# Replacements in a nanobody designed against a halobacterial protein

The target was a Halobacterial output domain-containing protein from unclassified Halobacteriales.

Target sequence: MESVPGRIVGRIVNEVARETGRDPVALPPLYEIVDPDALSVVVETLDNGTVAFRYAECEVALQSGEGIDVRPVDQSGDERTGASEHLE

Starting nanobody, numbered sequentially along the chain: EVQLVESGGGLVQPGGSLRLSCAASDYTFSKLVMGWYRQAPGKGREFVAAITSSGVIGYADSVKGRFTISRDNSKNTVYLQMNSLRAEDTAVYYCAAARPSRGRWGYWGQGTQVTVSS

Co-folded model of the target and the binder:
């Protein structure tokens, strides 16, 4: 049986692969970046909220429900901190 | 087994700032997901912010951009910096903790009152 953390991991990896054009098996293991169990707690807690983090040179944002937004991170700017405001 | 004690609540004017702290009694603090909830009079308990052990952070939309959650594992403490406070932020603020493998908030503090009033 696929647990909620396992479903979240698979969805993130597949969405990043799709946005970057990379093979999912070529992406860094998500487990090395985030604990899927801990991520599940935060995601399932959200009620009109958002969690964001960096993975595979993308900004990944998960919203309440099952919305996942992925965009590439550009490191050429002056400020490169924070999950969203300083990463374009 | 995990005891959480909030502090830093008080009375503040609209537009003001306040920093809440939550001290944990358990040496496993560094492995916990930490969070803040709030409950206004006559309303249900509402999620505010959470931070994982690896530093992944989530916010409720109503506080994003105004509140900042952080943690200091050397002090077993989680913080909530609250800026640009509004009357609707008036509530009892609760610290919460979860063991990731349990999948739910298992530990709660007693709460600290925050009142935003002219």
């Amino acid at each position: 049986m696929e647990s909620v953390p396992g479903r979240i991991v698979g969805r993130i990896v597949n969405e990043v692969a799709r946005e970057t054009g990379r093979d999912p098996v070529a992406l860094p293991p998500l487990y090395e970046i985030v604990d899927p169990d801990a991520l599940s707690v935060v995601v399932e807690t959200l009620d009109n909220g958002t969690v964001a983090f960096r993975y595979a040179e993308c900004e990944v944002a998960l919203q309440s429900g099952e919305g996942i937004d992925v965009r590439p991170v550009d490191q050429s700017g002056d400020e490169r901190t924070g999950a969203s405001e300083h990463l374009e | 087994e995990v005891q959480l004690v909030e502090s830093g609540g008080g009375l503040v004017q609209p537009g003001g700032s306040l920093r809440l702290s939550c001290a944990a009694s358990d040496y496993t603090f560094s492995k916990l997901v930490m969070g803040w909830y709030r409950q206004a009079p006559g309303k249900g308990r509402e999620f505010v912010a959470a931070i994982t052990s690896s530093g992944v952070i989530g916010y409720a939309d109503s506080v994003k951009g105004r509140f900042t959650i952080s943690r200091d594992n050397s002090k077993n403490t989680v913080y909530l910096q609250m800026n640009s406070l509004r009357a609707e932020d008036t509530a009892v603020y609760y610290c919460a903790a979860a063991r990731p493998s349990r999948g739910r908030w298992g530990y709660w503090g007693q709460g600290t009152q925050v009142t935003v009033s002219s």

All structures and binding outcomes here were computed, and none was measured.

## Candidate 1

The pair p.Gly58Glu/p.Tyr59His was predicted to be severely damaging, so the starting nanobody remained the reference. In its CDR2, Gly58 had grazed target Val42, Thr50 and Val51, while Tyr59 had formed a backbone-to-backbone hydrogen bond with Thr50. The candidate had no reliable bound arrangement. Glycine may have occupied a space too tight for glutamate, although either replacement could have been responsible.

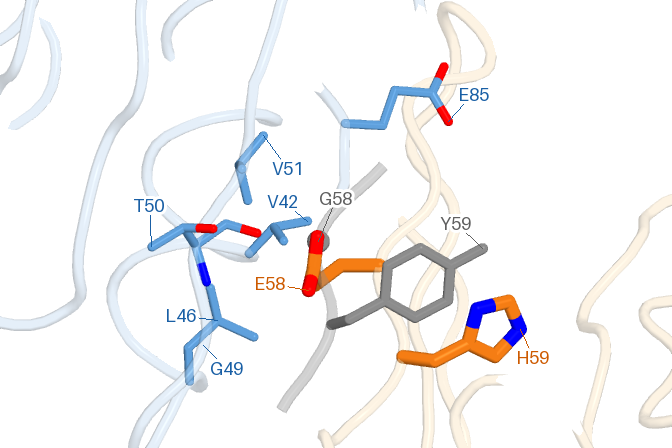
Binder p.Gly58Glu/p.Tyr59His near target Val42, Leu46, Thr50 and Val51, with old side chains gray, new ones orange and target residues blue. Throughout, dashed lines are the polar contacts of just the one model drawn; the description keeps to bonds found in a majority of the models.

## Candidate 2

On its own, p.Tyr59Phe was predicted to be tolerated, with no gain over the reference, which stayed. Phenylalanine kept the backbone hydrogen bond to target Thr50. That bond involves only main-chain atoms, which probably explains why the tyrosine hydroxyl was dispensable.

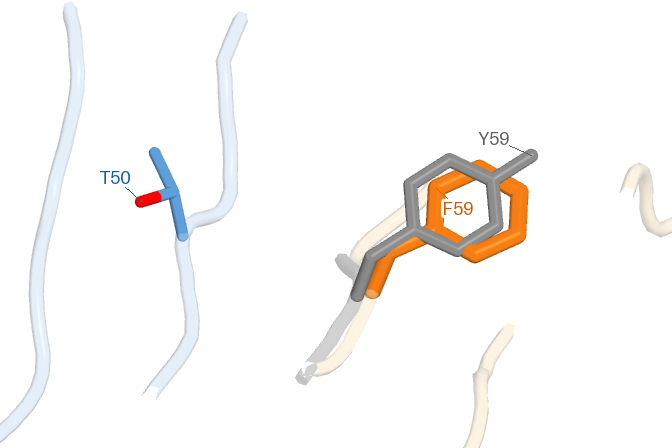
Binder p.Tyr59Phe beside target Thr50.

## Candidate 3

With p.Ser54Arg/p.Pro100Val, the modelled interaction stayed about as strong, and neither replacement was kept. In CDR2, Ser54 had only brushed target Ile33 and Val34, whereas arginine hydrogen-bonded to the backbone of target Glu32. In CDR3, valine rested against target Asp37 and Ala38 as proline had. Binder Trp105 lost its packing against target Val41, perhaps offsetting the new bond.

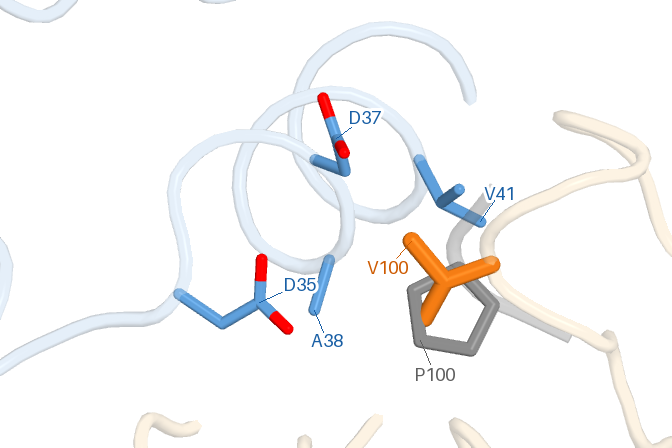
Binder p.Pro100Val with target Asp35, Asp37, Ala38 and Val41.

## Candidate 4

Combining p.Gly58Arg/p.Ser101Ala was expected to reduce affinity sharply, and the reference was unchanged. Binder Gly58 had lain close to target Val42, Thr50 and Val51, and CDR3 Ser101 had just reached target Asp37. No dependable complex emerged afterwards. Crowding by the long arginine was plausible, but could not be separated from the loss of the serine hydroxyl.

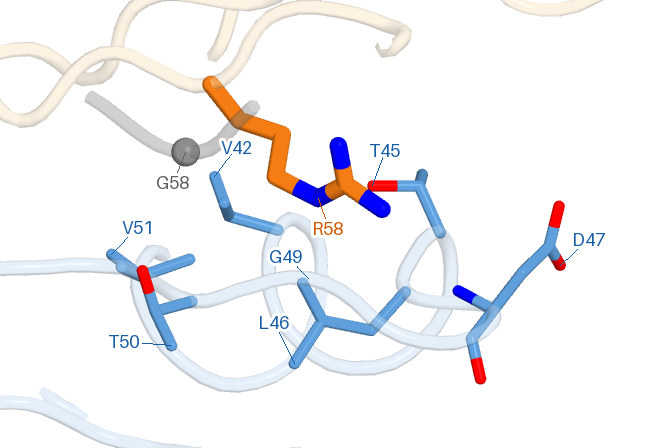
Binder p.Gly58Arg among target Val42, Thr45, Leu46, Thr50 and Val51.

## Candidate 5

The modelled interaction got much weaker with p.Ile57Gln/p.Gly58Gln, which was set aside. Binder Ile57 had lightly touched the target strand at Thr50, Val51 and Ala52, with Gly58 alongside. The double glutamine could not be placed with any certainty. Even an uncharged side chain may have been too large at position 58, though the change at 57 clouded that inference.

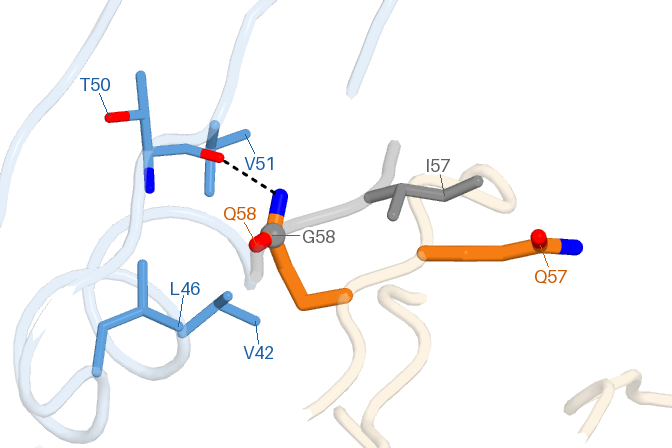
Binder p.Ile57Gln/p.Gly58Gln near target Val42, Leu46, Thr50 and Val51.

## Candidate 6

The replacement p.Tyr59Leu was expected to leave affinity essentially unchanged and was not adopted. Leucine preserved the main-chain hydrogen bond to target Thr50, as phenylalanine had. Binder position 59 therefore appeared to need no aromatic ring, provided its backbone could still pair with the target strand.

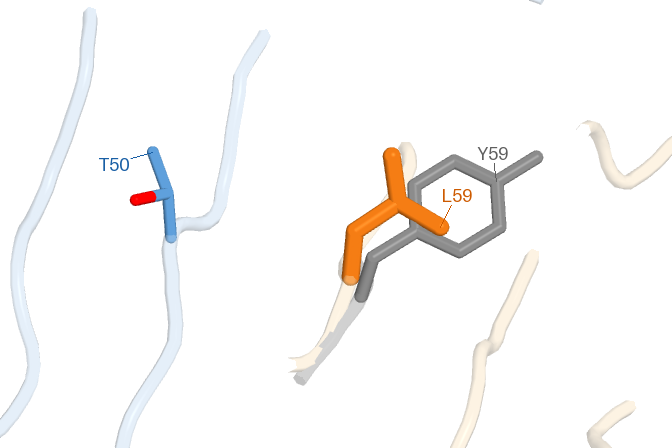
Binder p.Tyr59Leu next to target Thr50.

## Candidate 7

In CDR3, p.Pro100Met/p.Ser101Gly was predicted to diminish binding greatly, leaving the reference in place. Pro100 had sat against Asp37 and Ala38 of the target helix, with Ser101 at the edge of Asp37. The candidate found no convincing position on the target. Removing a rigid proline while adding a flexible glycine may have loosened the loop, or methionine may have been too long where compact valine had fitted.

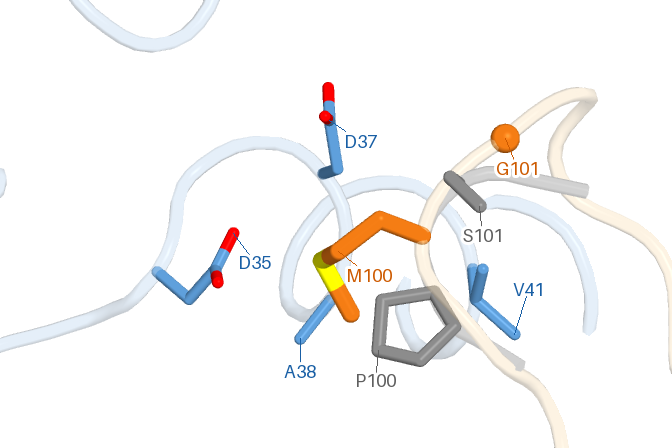
Binder p.Pro100Met/p.Ser101Gly with target Asp35, Asp37, Ala38 and Val41.

## Candidate 8

A heavily damaging effect was predicted for p.Thr52Ser/p.Gly58Phe, and the pair was dropped. Binder Thr52 had leaned on target Ala38, and Gly58 had skimmed target Val42, Thr50 and Val51. The new complex was too uncertain for contacts to be assigned. Serine removed a potentially useful methyl group, while phenylalanine probably demanded more room than this hydrophobic patch offered.

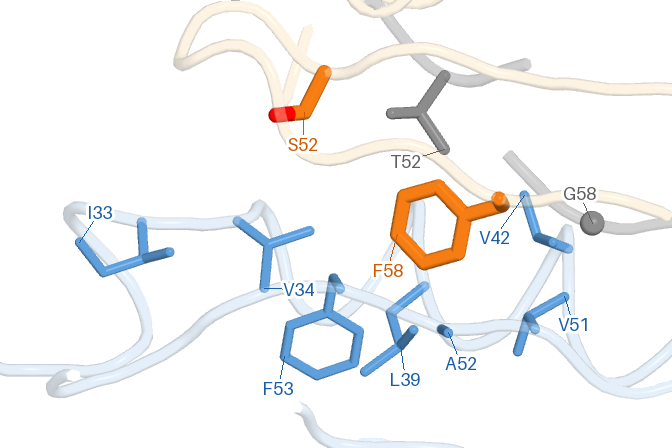
Binder p.Thr52Ser/p.Gly58Phe near target Val34, Leu39, Val42, Val51 and Phe53.

## Candidate 9

The CDR1 replacement p.Val33Tyr was expected to reduce affinity drastically and was not retained. Binder Val33 had nestled against target Ala38, but with tyrosine no trustworthy binding geometry remained. Alanine lets a partner approach a helix closely, so a large ring here probably held the two surfaces apart.

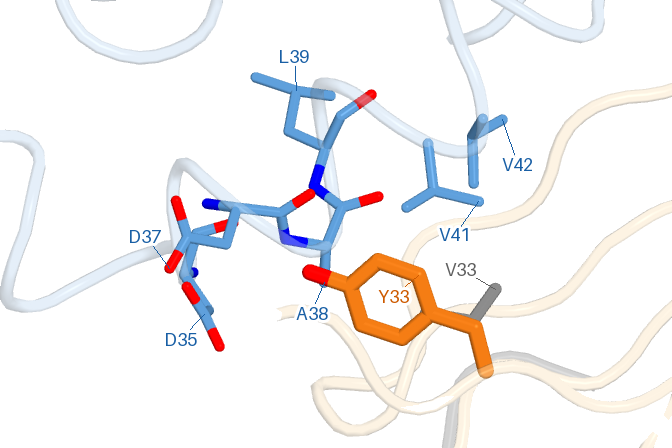
Binder p.Val33Tyr laid onto the reference pose, with target Asp37, Ala38, Val41 and Val42.

## Candidate 10

For p.Val56Tyr, the modelled interaction became far weaker, and the reference stood. Valine in CDR2 had made nonpolar contacts with target Val34 and Phe53. Tyrosine left the binder without a well-defined placement. Although aromatic rings can pack well together, the space beside Phe53 seemed better suited to a small branched side chain.

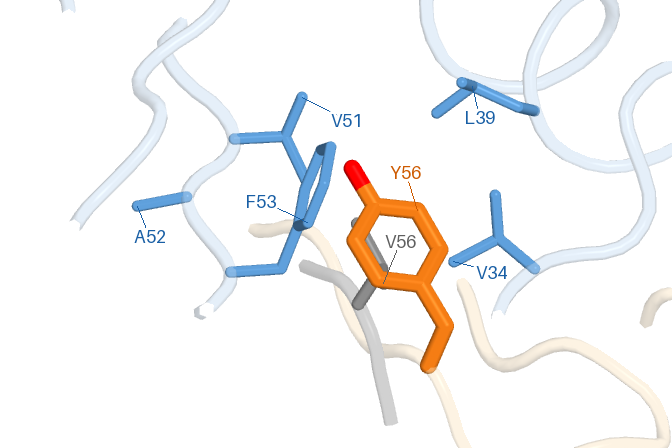
Binder p.Val56Tyr among target Val34, Leu39, Val51, Ala52 and Phe53.

## Candidate 11

Together, p.Ser54Gly/p.Ile57Leu were predicted to be tolerated without benefit, so neither went forward. Binder Gly54 kept only a faint contact with target Ile33, where serine had also brushed Val34. Leu57 formed a backbone hydrogen bond with target Ala52 in place of isoleucine's light contacts, and binder Lys64 settled against target Thr50. The contacts did not explain why these additions brought no gain.

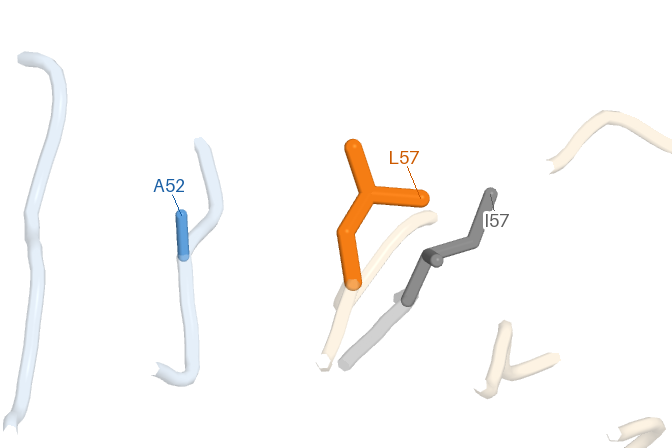
Binder p.Ile57Leu beside target Ala52.

## Candidate 12

Binding was predicted to diminish steeply with p.Ile57Pro/p.Gly58Arg, and the reference was kept. Both original binder residues had lain lightly along the target strand around Thr50 and Val51, and the candidate gave no credible complex. Proline lacks the amide hydrogen used in strand pairing, and arginine again added bulk at position 58. Either could have disturbed the fit.

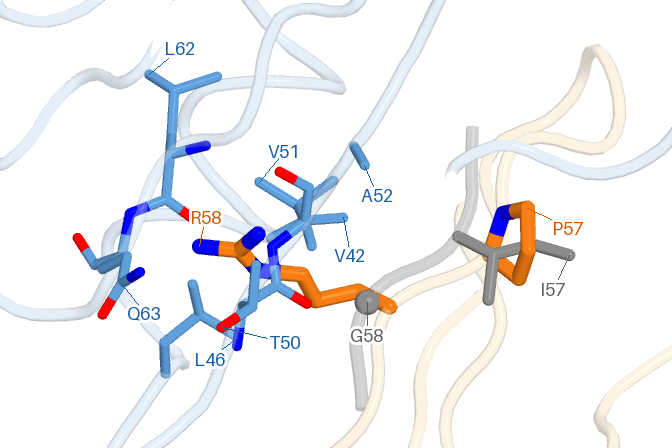
Binder p.Ile57Pro/p.Gly58Arg laid onto the reference pose, near target Val42, Leu46, Thr50, Val51 and Ala52.

## Candidate 13

In CDR3, p.Trp105Glu was predicted to be damaging and was discarded. Tryptophan had covered target Val41 and Thr45 and hydrogen-bonded to Thr45, whereas glutamate made no lasting contact with the target. Binder Val33 picked up Val41, apparently without making up the loss. This face of the helix seemed to prefer a broad nonpolar surface to a charged group.

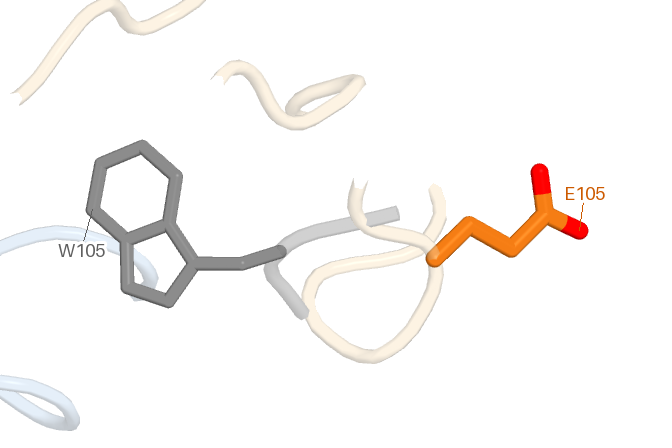
Binder p.Trp105Glu, with the old binder laid onto the new pose and no target residue close enough to be drawn.

## Candidate 14

The replacement p.Val33Ser was expected to reduce affinity, so valine stayed. Serine scarcely reached target Ala38, against which valine had packed, and binder Pro100 lost its own contact with Ala38. Taken with the tyrosine result, this suggested that binder position 33 needed enough nonpolar bulk to meet the helix, but not much more.

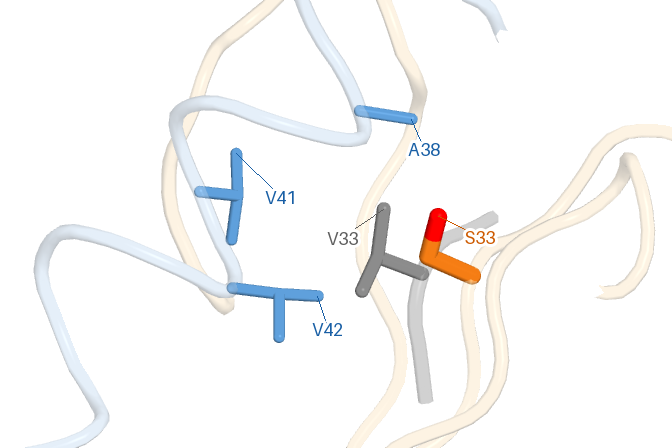
Binder p.Val33Ser with target Ala38, Val41 and Val42.

## Candidate 15

With p.Gly58Gln/p.Tyr59His, the modelled interaction weakened greatly, and the reference did not change. No reliable arrangement replaced the one in which binder Gly58 approached target Val42 and Val51 and Tyr59 bonded to the Thr50 backbone. Position 59 had accepted phenylalanine and leucine, making glutamine the likelier cause, although histidine was never tested alone.

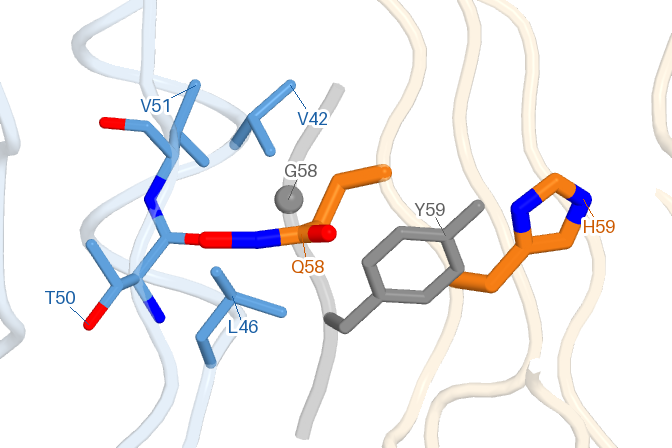
Binder p.Gly58Gln/p.Tyr59His near target Val42, Leu46, Thr50 and Val51.

## Candidate 16

The CDR2 replacement p.Ser54Asp was predicted to boost binding, and this candidate became the reference. Where serine had merely brushed target Ile33 and Val34, aspartate packed against Val34 and hydrogen-bonded to the backbone of target Asp35. A short carboxylate side chain is a good acceptor for a backbone amide, which may explain its benefit even beside an acidic residue.

Elsewhere, binder Val33 gained packing with target Val41, binder Val56 with target Leu39, and binder Lys64 with target Thr50. Binder Trp105 stopped packing against target Thr45 but kept its hydrogen bond there.

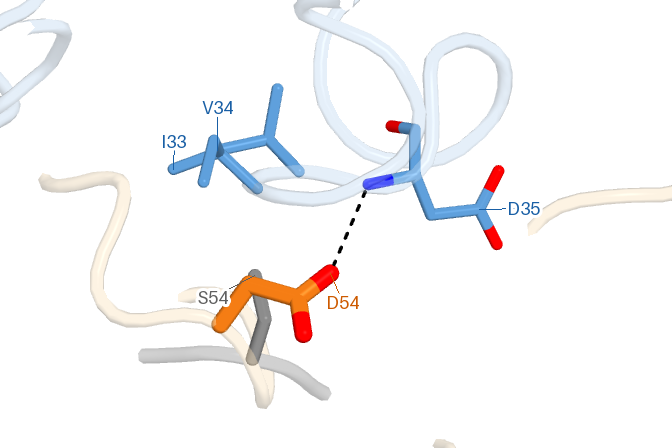
Binder p.Ser54Asp with target Ile33, Val34 and Asp35.

## Candidate 17

Added to the Asp54 reference, p.Ile57Thr/p.Trp105Phe was expected to enhance affinity, and both replacements were carried into a new reference. Binder Ile57 had by then acquired a backbone hydrogen bond to target Ala52, which threonine exchanged for light contacts with target Thr50, Val51 and Ala52. Binder Phe105 lacked tryptophan's hydrogen bond to target Thr45 but packed against both Val41 and Thr45.

Binder framework Tyr37 now hydrogen-bonded to Thr45, and binder Thr52 gained packing with target Val34. The recent contacts of binder Val56 with target Leu39 and binder Lys64 with target Thr50 disappeared. The smaller ring may have seated better on the helix and admitted Tyr37, but neither replacement was tested alone.

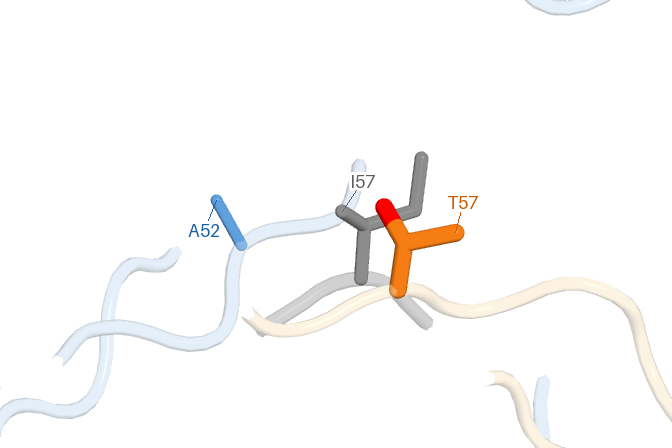
Binder p.Ile57Thr beside target Ala52.

## Candidate 18

In CDR2, p.Thr52Phe was predicted to diminish binding strongly and was not kept. Threonine had packed against target Val34 and Ala38, and phenylalanine extended this to Leu39 and Val42. Binder Tyr37 gained packing with target Thr45, and binder Phe47 and Phe105 with target Val42.

However, binder Val33, Phe47 and Asp54 lost their packing with target Val41, Thr45 and Val34, respectively. The ring may have wedged into the interface and shifted its neighbours, so that the added contacts came with a poorer overall fit.

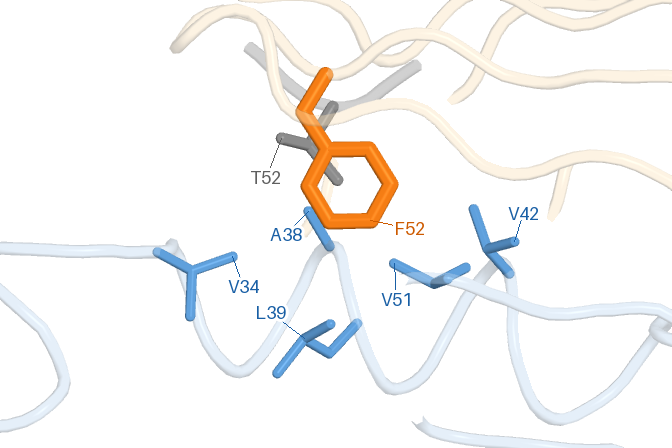
Binder p.Thr52Phe among target Val34, Ala38, Leu39, Val42 and Val51.

## Candidate 19

Alone, p.Gly58Lys was predicted to be severely damaging, and the reference remained. Binder Gly58 had only grazed target Val42, Thr50 and Val51, yet lysine left no dependable complex. This isolated the position that had been changed in several earlier pairs. Acidic, basic, neutral polar and aromatic side chains had all accompanied large predicted losses, pointing to limited space or a need for glycine's backbone flexibility.

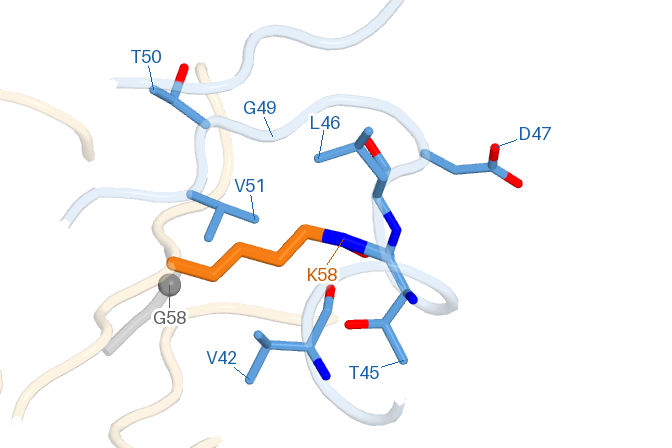
Binder p.Gly58Lys near target Val42, Thr45, Leu46, Thr50 and Val51.

## The final design and the target's preferences

The best design was candidate 17, carrying p.Ser54Asp/p.Ile57Thr/p.Trp105Phe. Its predicted binding was far better than that of the starting nanobody, with moderate confidence in the modelled interface.

Final sequence: EVQLVESGGGLVQPGGSLRLSCAASDYTFSKLVMGWYRQAPGKGREFVAAITSDGVTGYADSVKGRFTISRDNSKNTVYLQMNSLRAEDTAVYYCAAARPSRGRFGYWGQGTQVTVSS

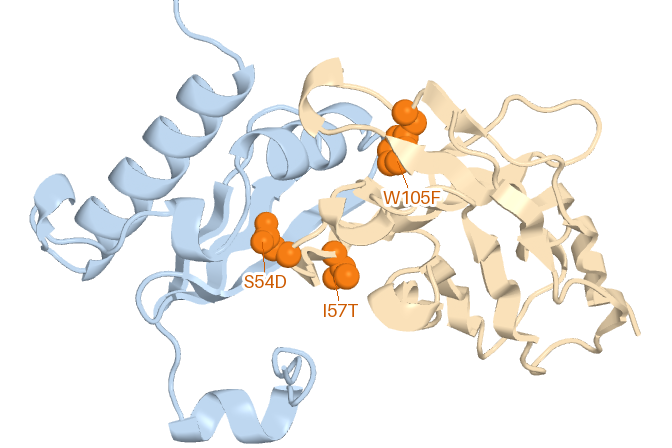
The whole final complex, with the target pale blue, the binder pale orange and side chains that differ from the start as orange spheres.

Along the target helix, the predictions favored closely fitted, mostly nonpolar side chains. Binder Val33 and Pro100 met target Ala38, while the ring of binder Phe105 covered target Val41 and Thr45. Binder Ala50 lay against target Val42, Phe47 against target Thr45 and Leu46, and Tyr37 hydrogen-bonded to Thr45, although these three positions were never varied.

Around target Val34, the predictions favored compact binder residues: threonine at 52, valine at 56, and aspartate at 54 to bond with the target Asp35 backbone. Along the target strand and adjoining loop, main-chain hydrogen bonds joined binder Tyr59 to target Thr50 and binder Asp61 to target Asn48. Position 59 also accepted phenylalanine or leucine, and position 57 accommodated leucine or threonine within paired replacements.

The predictions argued against aromatic rings at binder positions 33, 52 and 56, serine at 33, glutamate at 105, and changing Pro100 and Ser101 together to methionine and glycine. Most consistently, they favored keeping glycine at binder position 58, where every larger side chain tried came with a large predicted loss of binding.